The starting design is a nanobody of 113 residues, directed at a DUF4440 domain-containing protein from Pseudomonas oryzihabitans. It sits across a helix, the loops nearby and a strand. Structures and the effect of each sequence change are inferred from a prediction model, not measured.

Target: MHPEQEIAQHIRELERQRYEAMVEGDCDTFRRLADPRLLYIHTNGLVDTLESYLEKLRSGYYVYHSIDHPIEHLEIDSLWAFVVGEMNCAMSVNGHAKTHHNRAAATWIHANGEWKLRSYQATPLK

Starting nanobody: QVQLVESGGGLVQPGRSLRLSCAASGYDISKKAMAWYRQAPGKQRELVASININGIINYADSVKGRFTISRDNGKNTVYLQMNSLKPEDTAVYYCNVPNRPYWGQGTQVTVSS

Predicted structure:
């Protein structure tokens, strides 16, 4: 099988697993999928680190009820993958209901035989 | 094959209580988020309550203080305790595994004097 096709399939699966962990509140899985240096950039410009994001997920400050996340672009290299798509969700932030419709960009890096989420950024769609 | 079966609905007077159950088979709910939705005639399906794997619970504003979601992992079952029922709670109630196509067939709750 073509190596790029295998990597692409793997990245699509990691994206699915990462979003499912968010909906489940599964901090252990999210941590396993993420690089410790993760920067998670929210639509309001707030930046969470891996640890600050996980604390908000664990404590219920972020609660995701549903996430639709179609991939529109996927660029693959041997050392990185760049994913662009949508992130459409129903969630609560600090107990307040929110609905988002976003363009999402995620960068995965490959090191030591593993792919890890290195950065994430969301931009509101009108 | 995954099945979710809701039960416990019925016709009750305002101010009374009902307890809904959602029994799951073919799917282990112990490590999953679970949710209750409802749909009244002519309205969109709406989230009523959810519980995630960390035990974090969320309620729709219209039911806070009156409804309680819980689960019994030993019975693979999710519950919705509905107290102080009002006519506007009349709907078909569904349980669901969030972000999965697993829905029950629903149980009717009718609150009428």
């Amino acid at each position: 099988m073509h190596p790029e096709q295998e990597i692409a399939q793997h990245i699509r699966e990691l994206e699915r697993q990462r979003y499912e962990a968010m909906v489940e509140g599964d901090c252990d899985t999210f941590r396993r999928l993420a690089d410790p240096r993760l920067l998670y950039i929210h639509t309001n410009g707030l930046v969470d680190t891996l640890e600050s994001y996980l604390e908000k997920l664990r404590s219920g400050y972020y609660v995701y009820h549903s996430i639709d996340h179609p991939i529109e672009h996927l660029e693959i290299d041997s050392l990185w993958a760049f994913v662009v798509g949508e992130m459409n969700c129903a969630m609560s932030v600090n107990g307040h209901a929110k609905t988002h419709h976003n363009r999402a960009a995620a960068t995965w890096i490959h090191a030591n035989g593993e792919w890890k989420l290195r950065s994430y950024q969301a931009t509101p769609l009108k | 094959q995954v099945q979710l079966v809701e039960s416990g609905g019925g016709l009750v007077q305002p101010g009374r209580s009902l307890r809904l159950s959602c029994a799951a088979s073919g799917y282990d709910i112990s490590k999953k988020a679970m949710a209750w939705y409802r749909q009244a005639p002519g309205k969109q399906r709406e989230l009523v309550a959810s519980i995630n794997i960390n035990g974090i619970i969320n309620y729709a504003d219209s039911v806070k203080g009156r409804f309680t979601i819980s689960r019994d992992n030993g019975k693979n079952t999710v519950y919705l305790q509905m107290n102080s029922l009002k006519p506007e709670d009349t709907a078909v109630y569904y349980c669901n595994v969030p972000n999965r196509p697993y829905w029950g067939q629903g149980t009717q709750v009718t609150v009428s004097s």

Numbering runs sequentially along each chain and follows no antibody scheme. The binder's CDR1 meets target E24 through K32 and A33. In CDR2, I53 lies against target E24, G25 and D26, N54 hydrogen-bonds to the G25 backbone, and I56 rests on G60. Binder N58 and framework L47 flank target H65. In CDR3, N99 reaches target V23, S66 and I67, while R100 pairs with E20. Each step edits the baseline, meaning the best design so far.

Provided I53P/N58E is present, the binder's predicted hold loosens, and the baseline stands. Binder I53 made a backbone hydrogen bond to target E24, and N58 bonded to S92; the variant has no reliable pose. Proline constrains the backbone and lacks an amide hydrogen, while glutamate brings negative charge toward an acidic site. Either could be responsible.

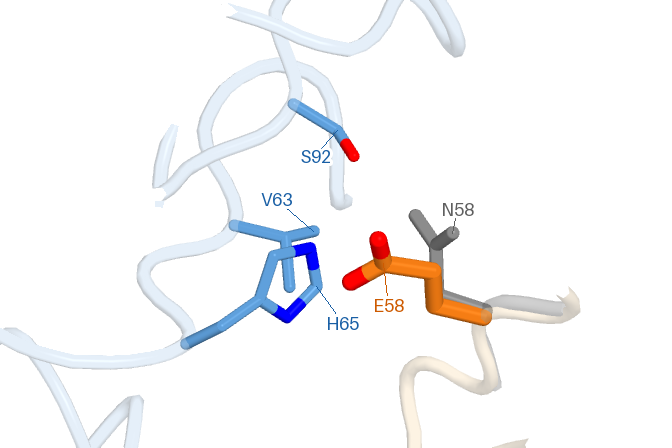
N58E overlaid on the earlier pose near target V63, H65 and S92, with the old side chain gray, the new one orange and target residues blue. These views use one predicted model apiece and draw its polar contacts as dashes; a bond that most other predictions lack is treated as absent in the text.

Compared with the baseline, the binder carrying K31R/N58T shows a large gain in predicted affinity, and both edits are kept. In CDR1, R31 only grazes target E24, as lysine did. In CDR2, T58 still lies against H65 but gives up the hydrogen bond to S92. That bond appears dispensable, though the contacts explain neither the gain nor which edit supplies it.

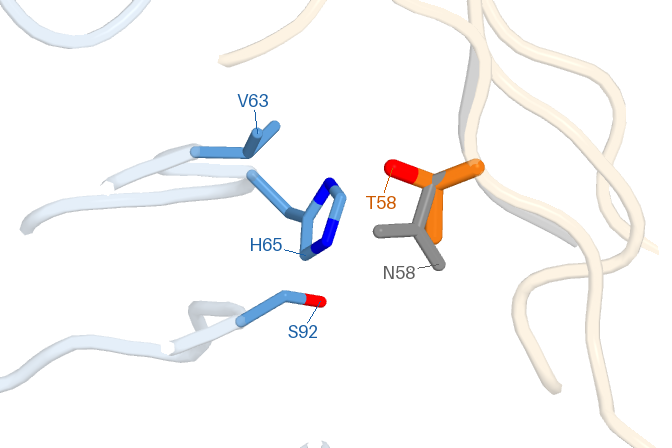
N58T with target V63, H65 and S92.

The next edit is R100Y, and the predicted verdict is destabilizing, so it is dropped. Binder R100 formed a salt bridge with target E20, despite the like charge of R16 nearby. Tyrosine finds no lasting contact. Binder P98 settles against target V23, but N99 loses its packing on V23 and I67. The positive charge probably helps anchor CDR3.

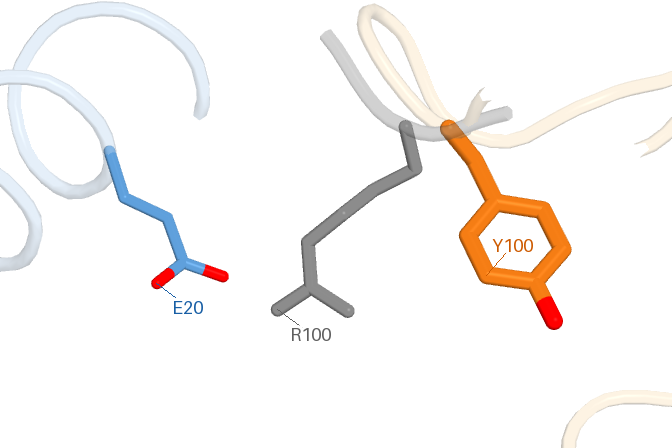
R100Y with target E20.

P98Q is evaluated next, and it gives a tighter predicted binder that becomes the baseline. This CDR3 proline only brushed target V23 and H65. Glutamine packs against both and hydrogen-bonds to the H65 backbone, plausibly because its longer, polar side chain can reach the strand. Elsewhere, binder R31 gains a salt bridge to target D26.

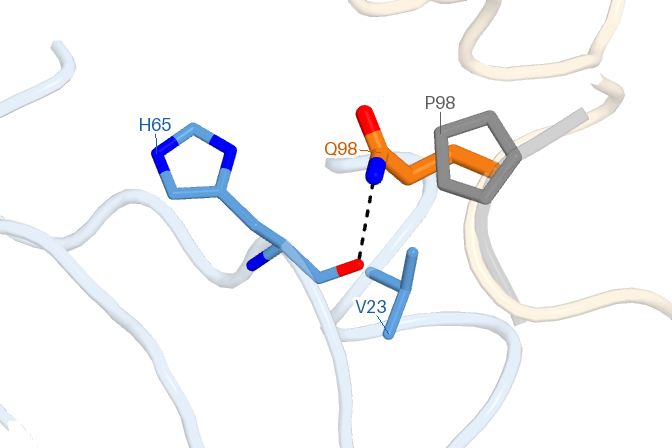
P98Q with target V23 and H65.

With K32Y/S50D/N99I, predicted binding weakens sharply, and none is kept. In the baseline, binder K32 pairs with target E24, S50 in CDR2 skims H65, and N99 bonds to the I67 backbone. No dependable pose remains. Removing a positive charge, adding a negative one and losing a polar amide are all possible causes.

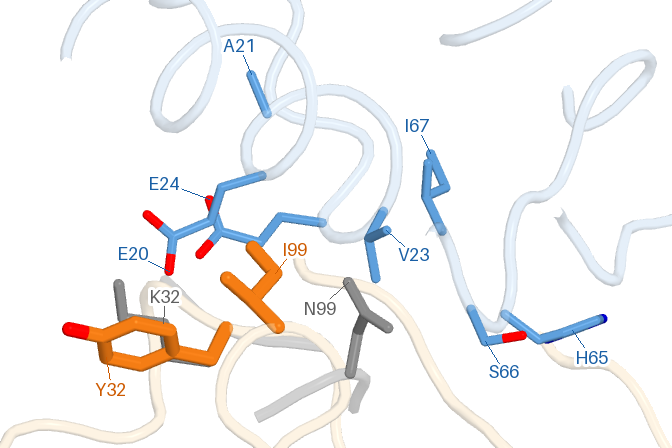
N99I and K32Y overlaid on the earlier pose, with target E20, V23, E24, H65, S66 and I67.

Predicted engagement by the I53V/I56F variant wanes greatly, leaving the baseline in place. Binder I53 covered target E24 through D26, and I56 lay on S59 and G60; now the binder cannot be placed with confidence. Valine may be too short or phenylalanine too bulky, but this step cannot separate them.

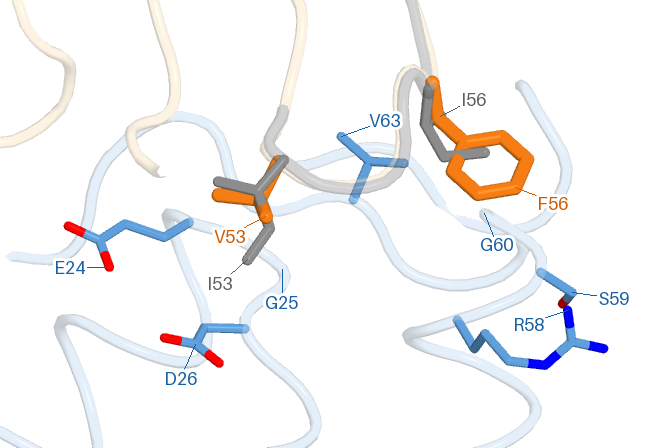
I56F and I53V with target E24, G25, D26, S59 and G60.

Provided R31W/N99R is present, the modelled hold loosens greatly, and the pair is discarded. Tryptophan cannot reproduce the salt bridge from binder R31 to target D26. Arginine may overfill the space where N99 fitted among target V23, S66 and I67. With no trustworthy pose, both explanations remain guesses.

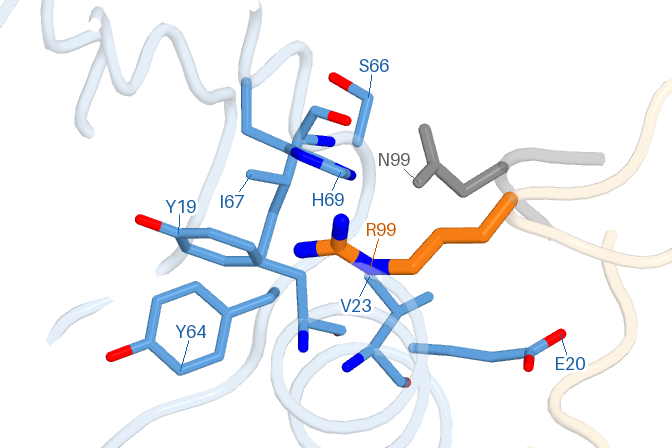
N99R overlaid on the earlier pose, with target E20, V23, S66 and I67.

Compared with the baseline, the binder carrying R100K shows essentially no change in predicted affinity, so arginine stays. Lysine keeps the salt bridge to target E20 and packs against it, while sitting near positive R16. Taken with the tyrosine result, this suggests that charge matters more here than the exact side chain.

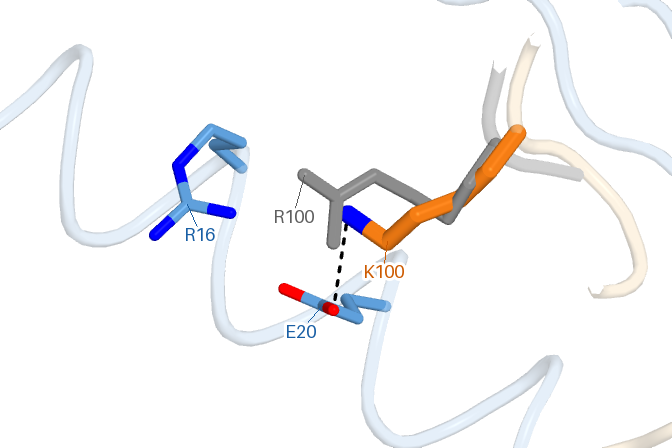
R100K with target R16 and E20.

For A33T, the predicted verdict is strongly destabilizing, and alanine stays. In this baseline, binder A33 makes only glancing contact with target V23 and E24. Threonine hydrogen-bonds to E24, but the K32 salt bridge and I53 backbone bond to that same residue disappear, as does L47's packing on target H65. The branched side chain seems to displace its neighbours: a new hydrogen bond can cost more than it earns.

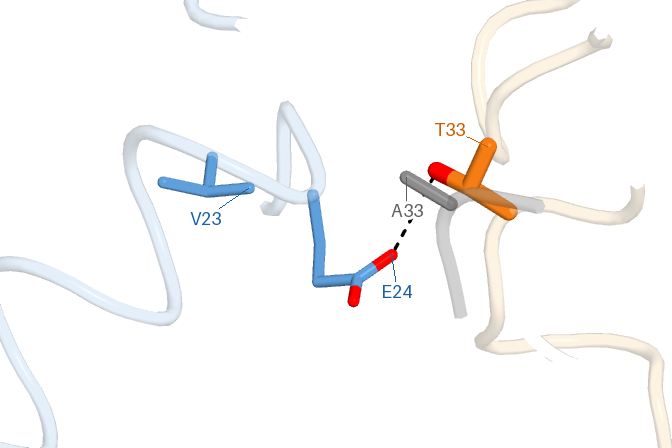
A33T with target V23 and E24.

G55L/I57T/R100K is evaluated next, and it yields a tighter predicted binder, so all three edits carry forward. CDR2 positions 55 and 57 have no persistent target contact before or after, and K100 retains the bridge to target E20. Binder T58 gains packing on target V63, while Q98 leaves V23. Since R100K alone was neutral, the CDR2 edits may help by reshaping their loop, though neither is isolated.

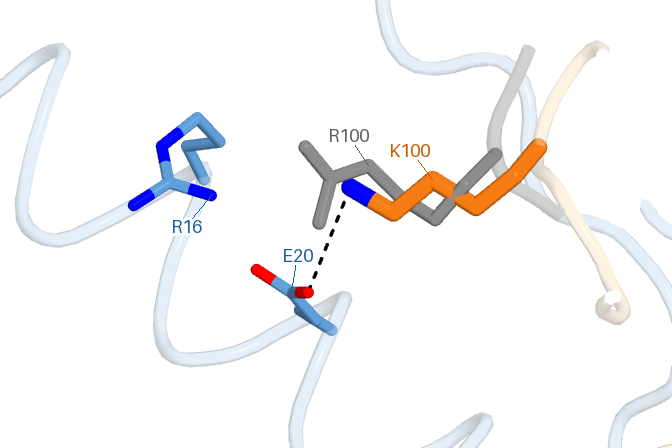
R100K with target R16 and E20.

With K32Y alone, predicted binding weakens severely, and lysine is retained. Binder K32 now bridges both E20 and E24 on the target helix; with tyrosine, no convincing pose emerges. A neutral ring cannot compensate those acids, which likely explains the loss. This edit might also have sufficed to spoil the earlier combination containing it.

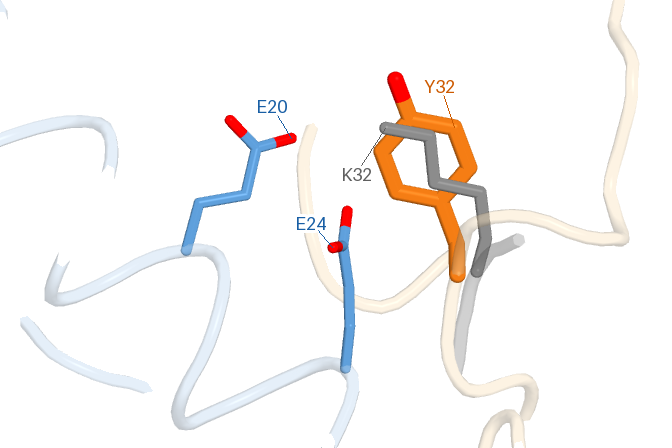
K32Y overlaid on the earlier pose, with target E20 and E24.

Predicted engagement by the N52I variant falls steeply, and the baseline is unchanged. Binder N52, in CDR2, only skirted target V23, E24 and G25, yet its replacement leaves the pose uncertain. Such light contacts do not explain the result. Perhaps asparagine supports the loop's shape, or isoleucine does not fit.

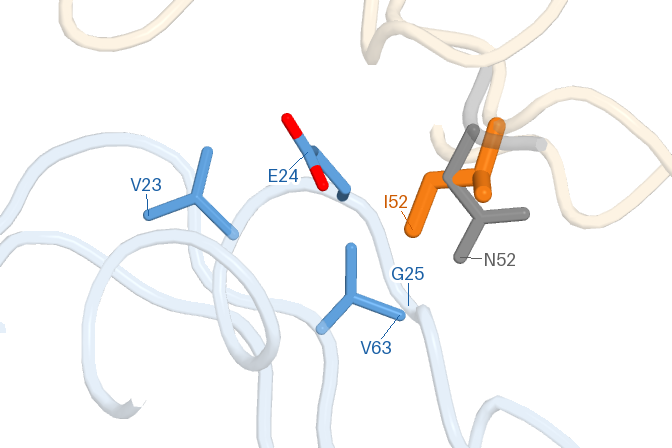
N52I overlaid on the earlier pose, with target V23, E24, G25 and V63.

Provided I53V/I56F/N99F is present, the expected hold is far looser, and the edits are set aside. Binder I53 and I56 lay along the target's loops, and N99 bonded to the I67 backbone; the variant has no reliable placement. The CDR2 pair already fared badly without N99F, so we learn little about phenylalanine at 99.

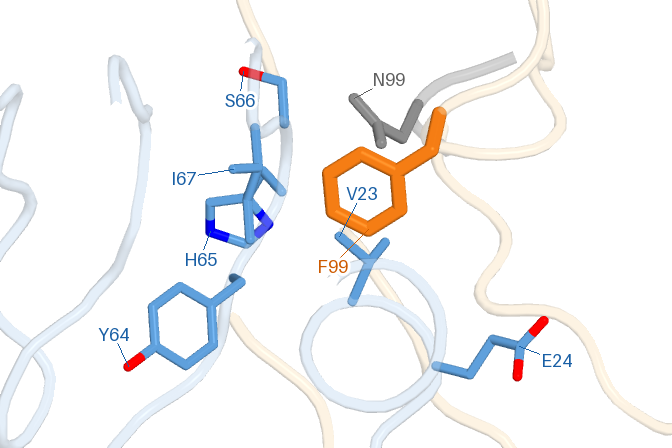
N99F overlaid on the earlier pose, with target V23, H65, S66 and I67.

Compared with the baseline, the binder carrying R31N/N52M/N54V shows a large loss of predicted affinity and is not pursued. Its pose is unresolved. The edits remove the charge that paired binder R31 with target D26, the amide of N54 beside G25, and the apparently sensitive N52. Any of these could contribute.

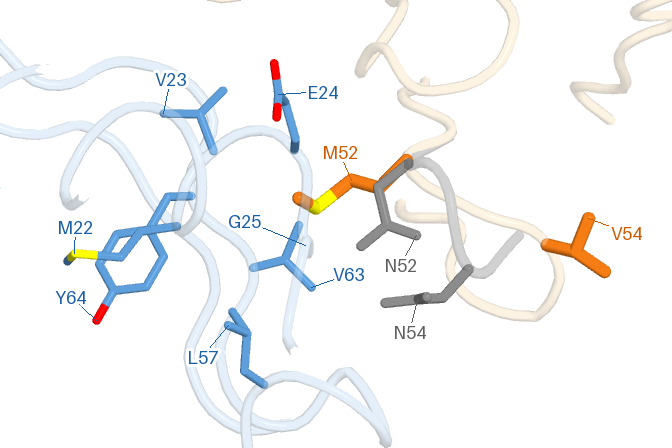
N54V and N52M overlaid on the earlier pose, with target V23, E24 and G25.

For R31N/K32H/A33K, the predicted verdict is strongly destabilizing, so CDR1 stays as it is. Binder R31 and K32 paired with target D26, E20 and E24, while A33 lay against V23. No credible pose survives. Asparagine and mostly neutral histidine are unlikely to replace those bridges, and lysine at 33 may be too large to restore the charge usefully.

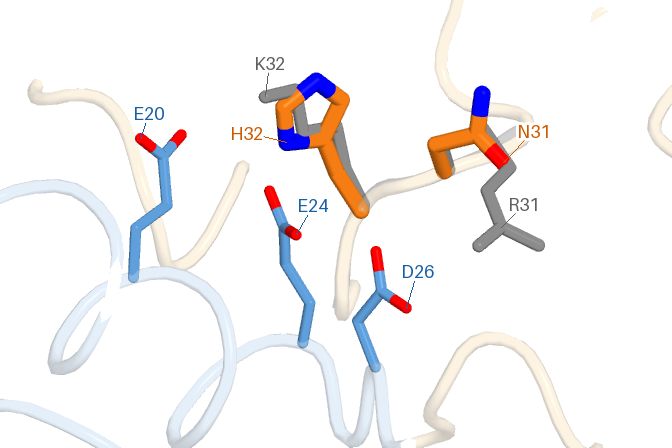
R31N and K32H overlaid on the earlier pose, with target E20, E24 and D26.

R31K/T58N/Q98P is evaluated next, and it gives a far looser predicted binder, so the baseline stands. These edits restore starting residues. Binder K31 loses the bridge to target D26, N58 trades V63 packing for the S92 bond, and P98 gives up the hydrogen bond to H65. Binder K32 gains packing on E24, but A33 leaves V23. The result supports the earlier edits as a group.

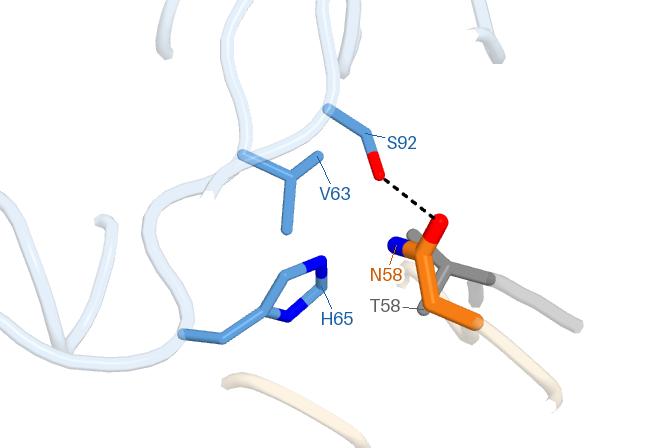
T58N with target V63, H65 and S92.

The best design overall carries K31R/G55L/I57T/N58T/P98Q/R100K. It has a confidently modelled interface and is predicted to bind far better than the start.

Final nanobody: QVQLVESGGGLVQPGRSLRLSCAASGYDISRKAMAWYRQAPGKQRELVASININLITTYADSVKGRFTISRDNGKNTVYLQMNSLKPEDTAVYYCNVQNKPYWGQGTQVTVSS

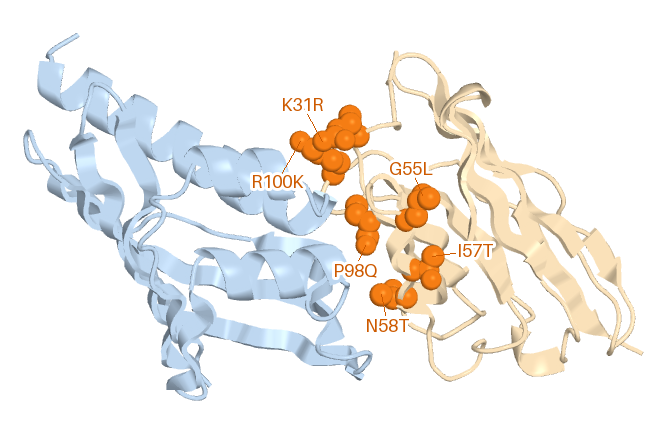
The final complex, with the target pale blue, the binder pale orange and side chains that differ from the start as orange spheres.

The predictions favor positive side chains facing the target's acids: lysine at binder 32 for E20 and E24, lysine or arginine at 100 for E20, and arginine at 31 for D26. Along the target strand, they favor glutamine at 98 for H65, with threonine at 58 against V63 and H65. Binder I53, N54, I56 and N99 supply packing and hydrogen bonds to the target backbone and seem worth keeping, although they, like 31 and 58, were only changed in combinations. The clearest things to avoid are tyrosine in place of the charge at 32 or 100, a branched residue in place of small A33, and hydrophobic isoleucine in place of N52.